Reading the interface between a minibinder and a CopG family regulator

A glutamine on one of the target's helices makes backbone hydrogen bonds with the binder where the binder's first helix turns into its second. The target is a CopG family transcriptional regulator from Rhizobiaceae, and the binder is a 93-residue minibinder. All structures and binding outcomes here are computed predictions, and none has been measured.

Target sequence: MQHFATSIPPKDIALLQTVLDAWCRQKNMPRSEAIKEAAVLISEYSRGVRSQIRLIDALVEQEIH

Starting binder: SLILEILARLYAIFPFEEINENLSEYSDNYYLLPAVDEDGTVSLYVVDADDEDGDNPLFEASVSIDDSLETAIDKLAEENDLSEEMLEFLKEN

A model of the two together, with the target as the first chain:
Amino acid sequence: MQHFATSIPPKDIALLQTVLDAWCRQKNMPRSEAIKEAAVLISEYSRGVRSQIRLIDALVEQEIH
Amino acid sequence: SLILEILARLYAIFPFEEINENLSEYSDNYYLLPAVDEDGTVSLYVVDADDEDGDNPLFEASVSIDDSLETAIDKLAEENDLSEEMLEFLKEN
């Protein structure tokens, strides 16, 4: 269970937002509506994930559930 | 958690990557970051590239999660007396 979020370095912000943008383009959804997806990405980042492929996999897994 | 939900909303709505590309034209050592504390208070920080954890922000302002991007940047500029030049780079244009 995650109980805090910290500042994320600029390069990692860019990583997360790049993945989120690509996801939203593929799903044809506005990024402003992708709050749940952003939460998944931030959560995986907090667990140490830094790979675009693994971040995308996390979004796919969340969508299925 | 409340902190995760707030950060998720900030990252979905605010284009920090685009803003930081623009800001790099003003100073390649400055970065704009959101921060959320344990109480849920939202801040915008401008940090130096060497301060990746944001322990010593150069400029900071409290903002509301409901603020538009423009309003949040205006608060940062007003609380820190940012130059008009820097403000132009923080705003898209």

That glutamine is target Gln17. The binder's first helix lies against target Ile35, Ala38, Ala39 and Ile42, while its first strand meets target Pro10. Each step makes one mutation in the incumbent, the best binder so far.

What happens with Ala8Ile, in the binder's first helix?

Prediction: The mutation is computed to be unfavorable, and the starting design stays. Ala8 nestles against target Ala38 and Ala39, whereas the isoleucine variant cannot be placed reliably on the target. A branched side chain probably needs more room than this close approach allows.

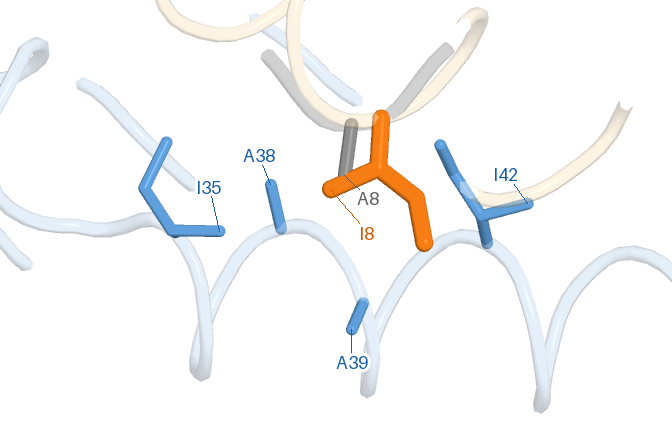
Ala8Ile, with the old side chain in gray, the new one in orange, and target Ile35, Ala38, Ala39 and Ile42 in blue. Only one of the repeated predictions is pictured each time, with dashes for its possible hydrogen bonds; the description keeps to bonds found in a majority of the models.

How does Ile13Arg fare at the end of that helix?

Prediction: It is computed to be favorable and joins the incumbent. Isoleucine only grazes target Arg31, but arginine rests against target Ser32, as binder Ala12 now does too. A long polar side chain may suit this polar spot better.

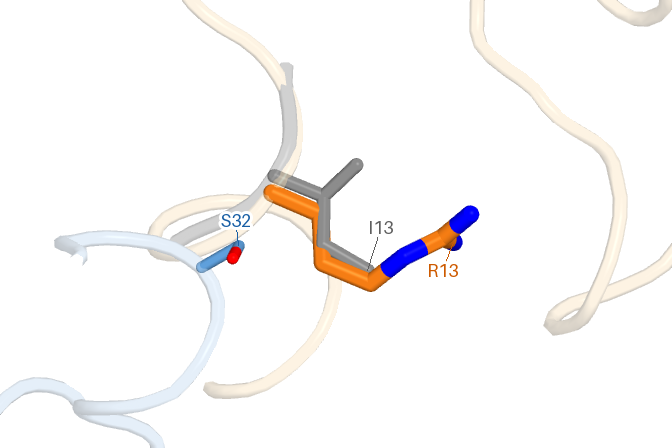
Ile13Arg beside target Ser32.

What follows from Tyr11Val, also in the first helix?

Prediction: This step is computed to be strongly favorable and is carried forward. Valine gives up tyrosine's contacts with target Ile8, Ile13 and Arg31, keeping the packing against Ile42 and the backbone hydrogen bond to Gln17. Although some other contacts fade, binder Ile3 now meets target Thr6, binder Phe16 meets target Ile13, and binder Pro34 gains a backbone hydrogen bond to target Ser7. Removing the bulky ring plausibly lets the surrounding interface settle.

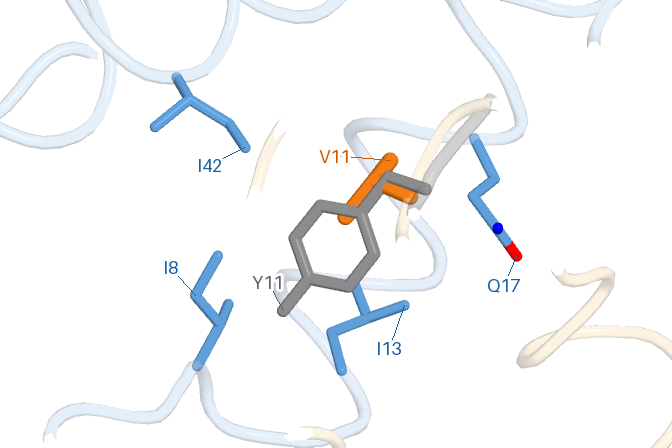
Tyr11Val among target Ile8, Ile13, Gln17 and Ile42.

What does Leu7Asp do, one helical turn earlier?

Prediction: It is computed to be strongly unfavorable, so leucine stays. Leu7 packs against target Ile8, while aspartate meets target Phe4 instead. Binder Pro34 and Val36 lose their backbone hydrogen bonds to target Ser7 and Thr6, respectively. A charge in place of a hydrophobic contact seems to unsettle this target loop.

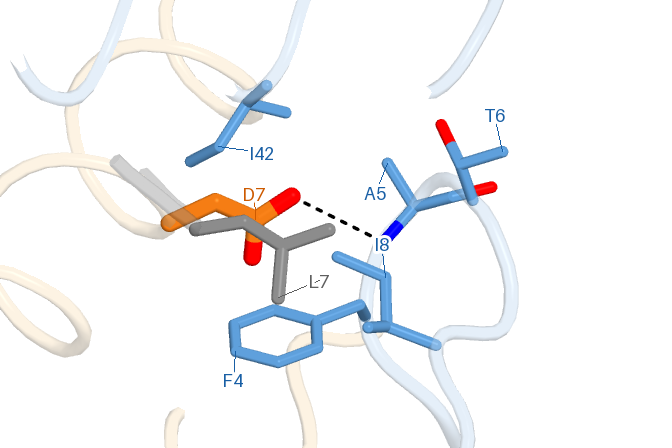
Leu7Asp with target Phe4, Ala5, Thr6, Ile8 and Ile42.

How does Val36Ile compare, in the binder's first strand?

Prediction: The change is computed to be neutral, and valine remains. Both residues pair with target Thr6 through a hydrogen bond between backbones, which need not depend on an extra side-chain carbon.

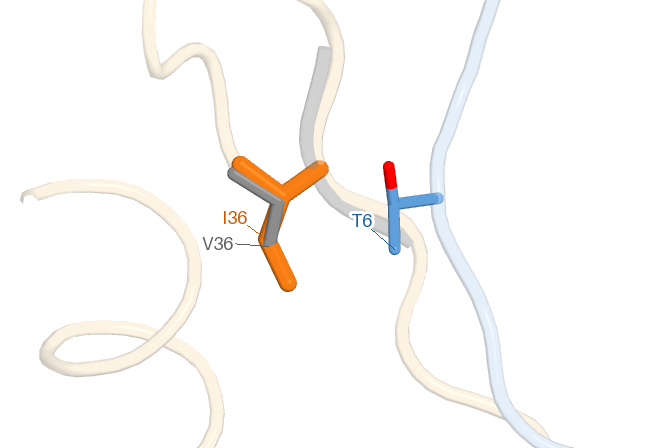
Val36Ile next to target Thr6.

What comes of Glu17Gly, in the binder's second helix?

Prediction: Little difference is computed, and the incumbent stands. Glycine keeps the backbone hydrogen bond to target Gln17 but loses glutamate's packing against target Ala14 and Gln17 and its hydrogen bond to Thr18. It also removes a negative charge near target Asp21, so losses and relief may cancel.

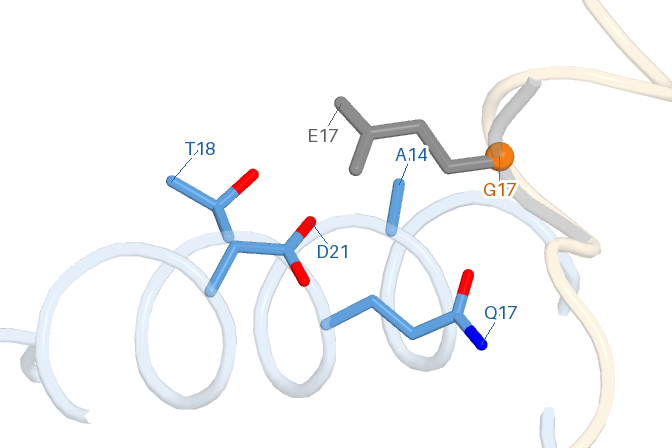
Glu17Gly facing target Ala14, Gln17, Thr18 and Asp21.

What is the effect of Pro34Tyr, in the first strand?

Prediction: A strongly unfavorable effect is computed, and proline is retained. Pro34 packs against target Ile13 and makes a backbone hydrogen bond to Ser7, whereas tyrosine merely skims target Thr6, Ser7 and Ile8. The first helix gains some packing, but binder Phe16 and Glu17 lose their backbone bonds to target Gln17. The larger ring may push the partners out of alignment.

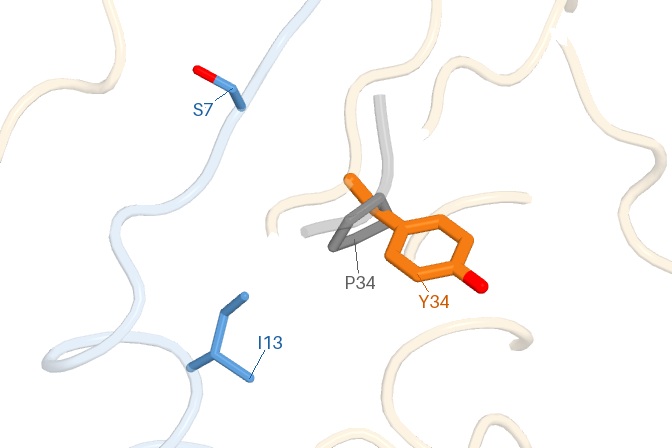
Pro34Tyr alongside target Ser7 and Ile13.

Does Glu52Ala, in a binder loop, alter the picture?

Prediction: It is computed to be neutral and is not adopted. Glutamate leans on target Pro9 and Pro10, which alanine scarcely reaches, suggesting that this contact contributes little.

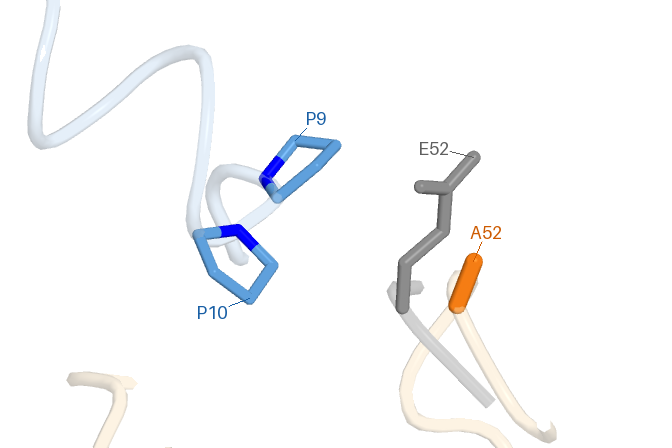
Glu52Ala near target Pro9 and Pro10.

What about Leu33Gly, in the first strand?

Prediction: The mutation is computed to be unfavorable, so Leu33 stays. Leucine packs against target Pro10, while glycine only brushes target Ile13. Binder Tyr45 picks up contact with target Ser7, but binder Pro34 loses its backbone bond there. Lost hydrophobic packing and a more flexible strand could both contribute.

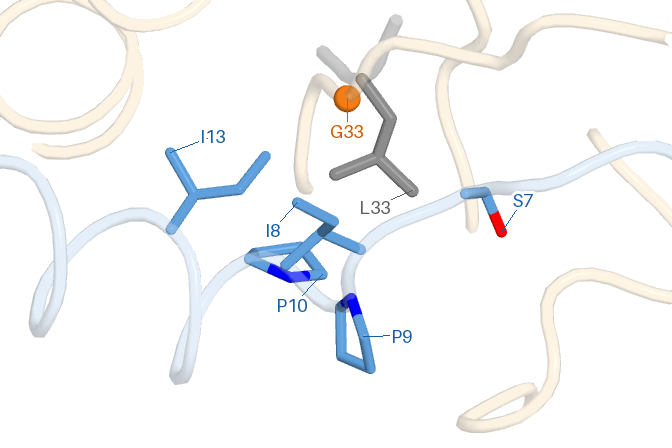
Leu33Gly with target Ser7, Ile8, Pro9, Pro10 and Ile13.

How does the first helix respond to Leu7Glu?

Prediction: This is computed to be unfavorable, and leucine is kept. Glutamate trades the contact with target Ile8 for a hydrogen bond to Thr6 and packing against Ile42. Binder Ile3 and Pro34 lose their contacts with target Thr6 and Ser7. Both acids therefore appear to be poor substitutes for hydrophobic packing, though glutamate's longer reach may soften the cost.

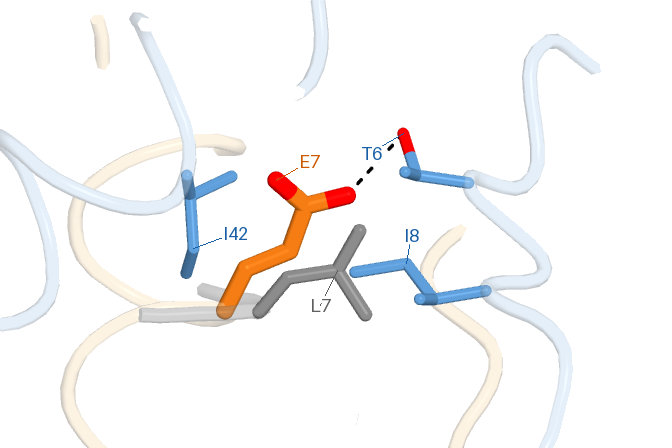
Leu7Glu amid target Thr6, Ile8 and Ile42.

Where does Leu4Lys, early in the first helix, lead?

Prediction: It is computed to be favorable, giving a new incumbent. Leucine and lysine both lie against target Ile42, so the contacts do not explain the gain. In general, lysine can pack with its hydrocarbon stem while leaving its charged tip in water.

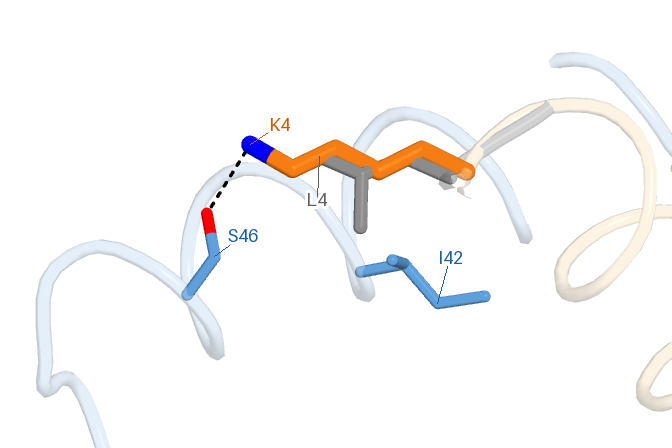
Leu4Lys beside target Ile42 and Ser46.

What happens with Ala12Trp, farther along the same helix?

Prediction: The result is computed to be strongly unfavorable, and alanine remains. Ala12 fits against target Ile35 and makes a backbone hydrogen bond to Arg31. With tryptophan, no dependable arrangement of the complex emerges, probably because the ring cannot fit where the chains come so close.

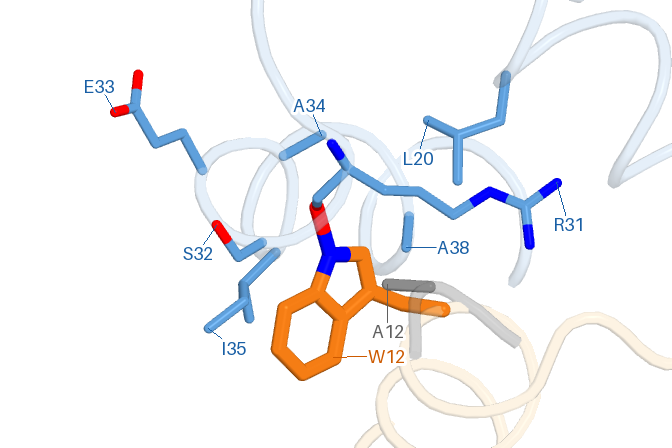
Ala12Trp with target residues including Leu20, Arg31, Ser32, Ile35 and Ala38.

How does Asp37Tyr fare in the first strand?

Prediction: It is computed to be neutral, leaving the incumbent in place. Aspartate hardly reaches target Phe4 and Ala5, and tyrosine packs against both. Added contact near the target's possibly mobile chain end seems to bring little benefit.

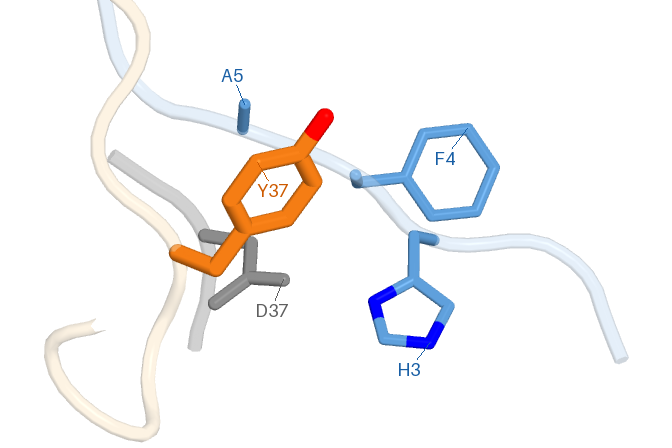
Asp37Tyr near target His3, Phe4 and Ala5.

What does Glu17Gln do in the binder's second helix?

Prediction: No clear change is computed, so glutamate stays. The new glutamine preserves the contacts with target Ala14, Gln17 and Thr18 without placing a negative charge by target Asp21. However, binder Glu18 now approaches that aspartate, which may offset any relief.

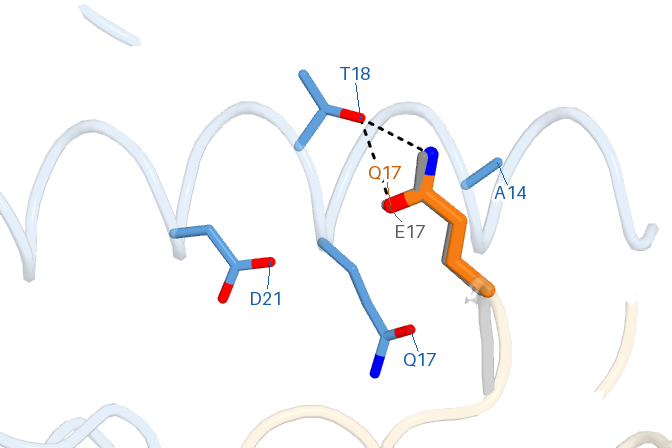
Glu17Gln opposite target Ala14, Gln17, Thr18 and Asp21.

How does Tyr31Met, in the first strand, compare?

Prediction: The swap is computed to be neutral and is not carried forward. Either side chain covers target Pro10, although binder Val11 loses contact with target Ile42 in the variant. An aromatic ring appears unnecessary here.

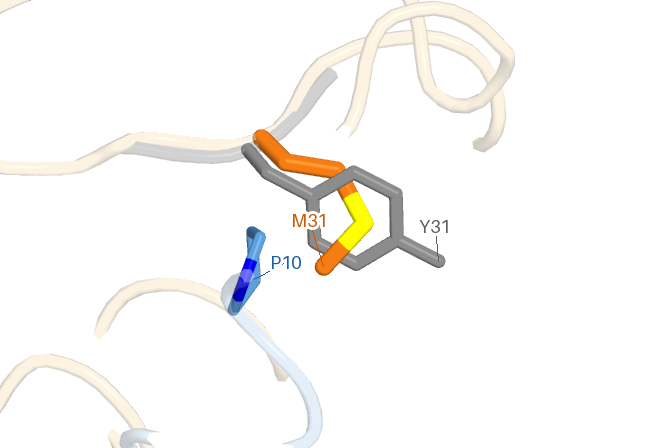
Tyr31Met next to target Pro10.

What follows from Arg13Ile, which restores the starting residue in the first helix?

Prediction: The reversal is computed to be unfavorable, and arginine stays. In this incumbent Arg13 only grazes target Ser32, and isoleucine is similarly marginal against target Arg31. Binder Phe14 gains a backbone bond to target Arg31, while binder Val11 loses contact with target Ile42. The preference agrees with the earlier step, but such faint direct contacts do little to explain it.

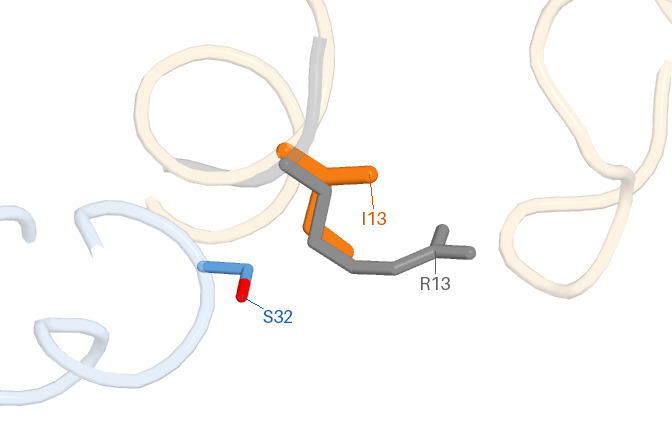
Arg13Ile beside target Ser32.

The best design overall carries Leu4Lys, Tyr11Val and Ile13Arg. It is computed to be far more favorable than the start, with a confidently predicted interface.

Final binder: SLIKEILARLVARFPFEEINENLSEYSDNYYLLPAVDEDGTVSLYVVDADDEDGDNPLFEASVSIDDSLETAIDKLAEENDLSEEMLEFLKEN

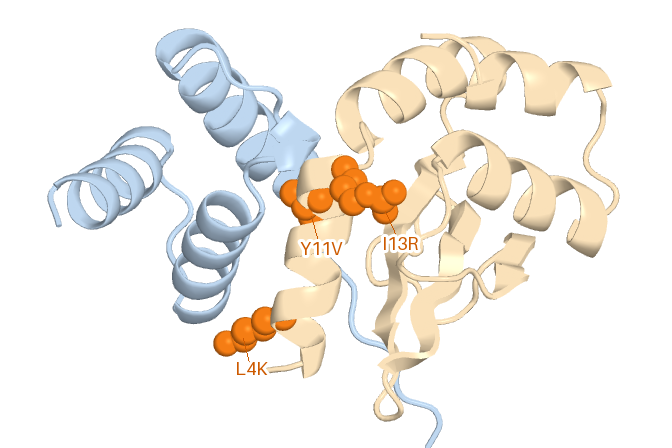
The whole final complex, with the target in pale blue, the binder in pale orange, and side chains that differ from the start as orange spheres.

For this target, the predictions favor a binder helix with compact side chains toward target Ile35, Ala38, Ala39 and Ile42. That means alanine at binder positions 8 and 12, and valine over tyrosine at 11. They also favor leucine over an acid at 7, lysine at 4 and arginine at 13, though the reasons for those last two are uncertain.

Backbone hydrogen bonds appear to carry much of the rest, linking the binder's helices to target Gln17 and Arg31 and its strand to target Thr6 and Ser7. On that strand the predictions favor keeping hydrophobic Leu33 and compact Pro34, while binder positions 17, 31, 36, 37 and 52 tolerate the substitutions tried. The changes to avoid for predicted binding are bulk at 8, 11, 12 or 34, a negative charge at 7, and removal of the side chain at 33.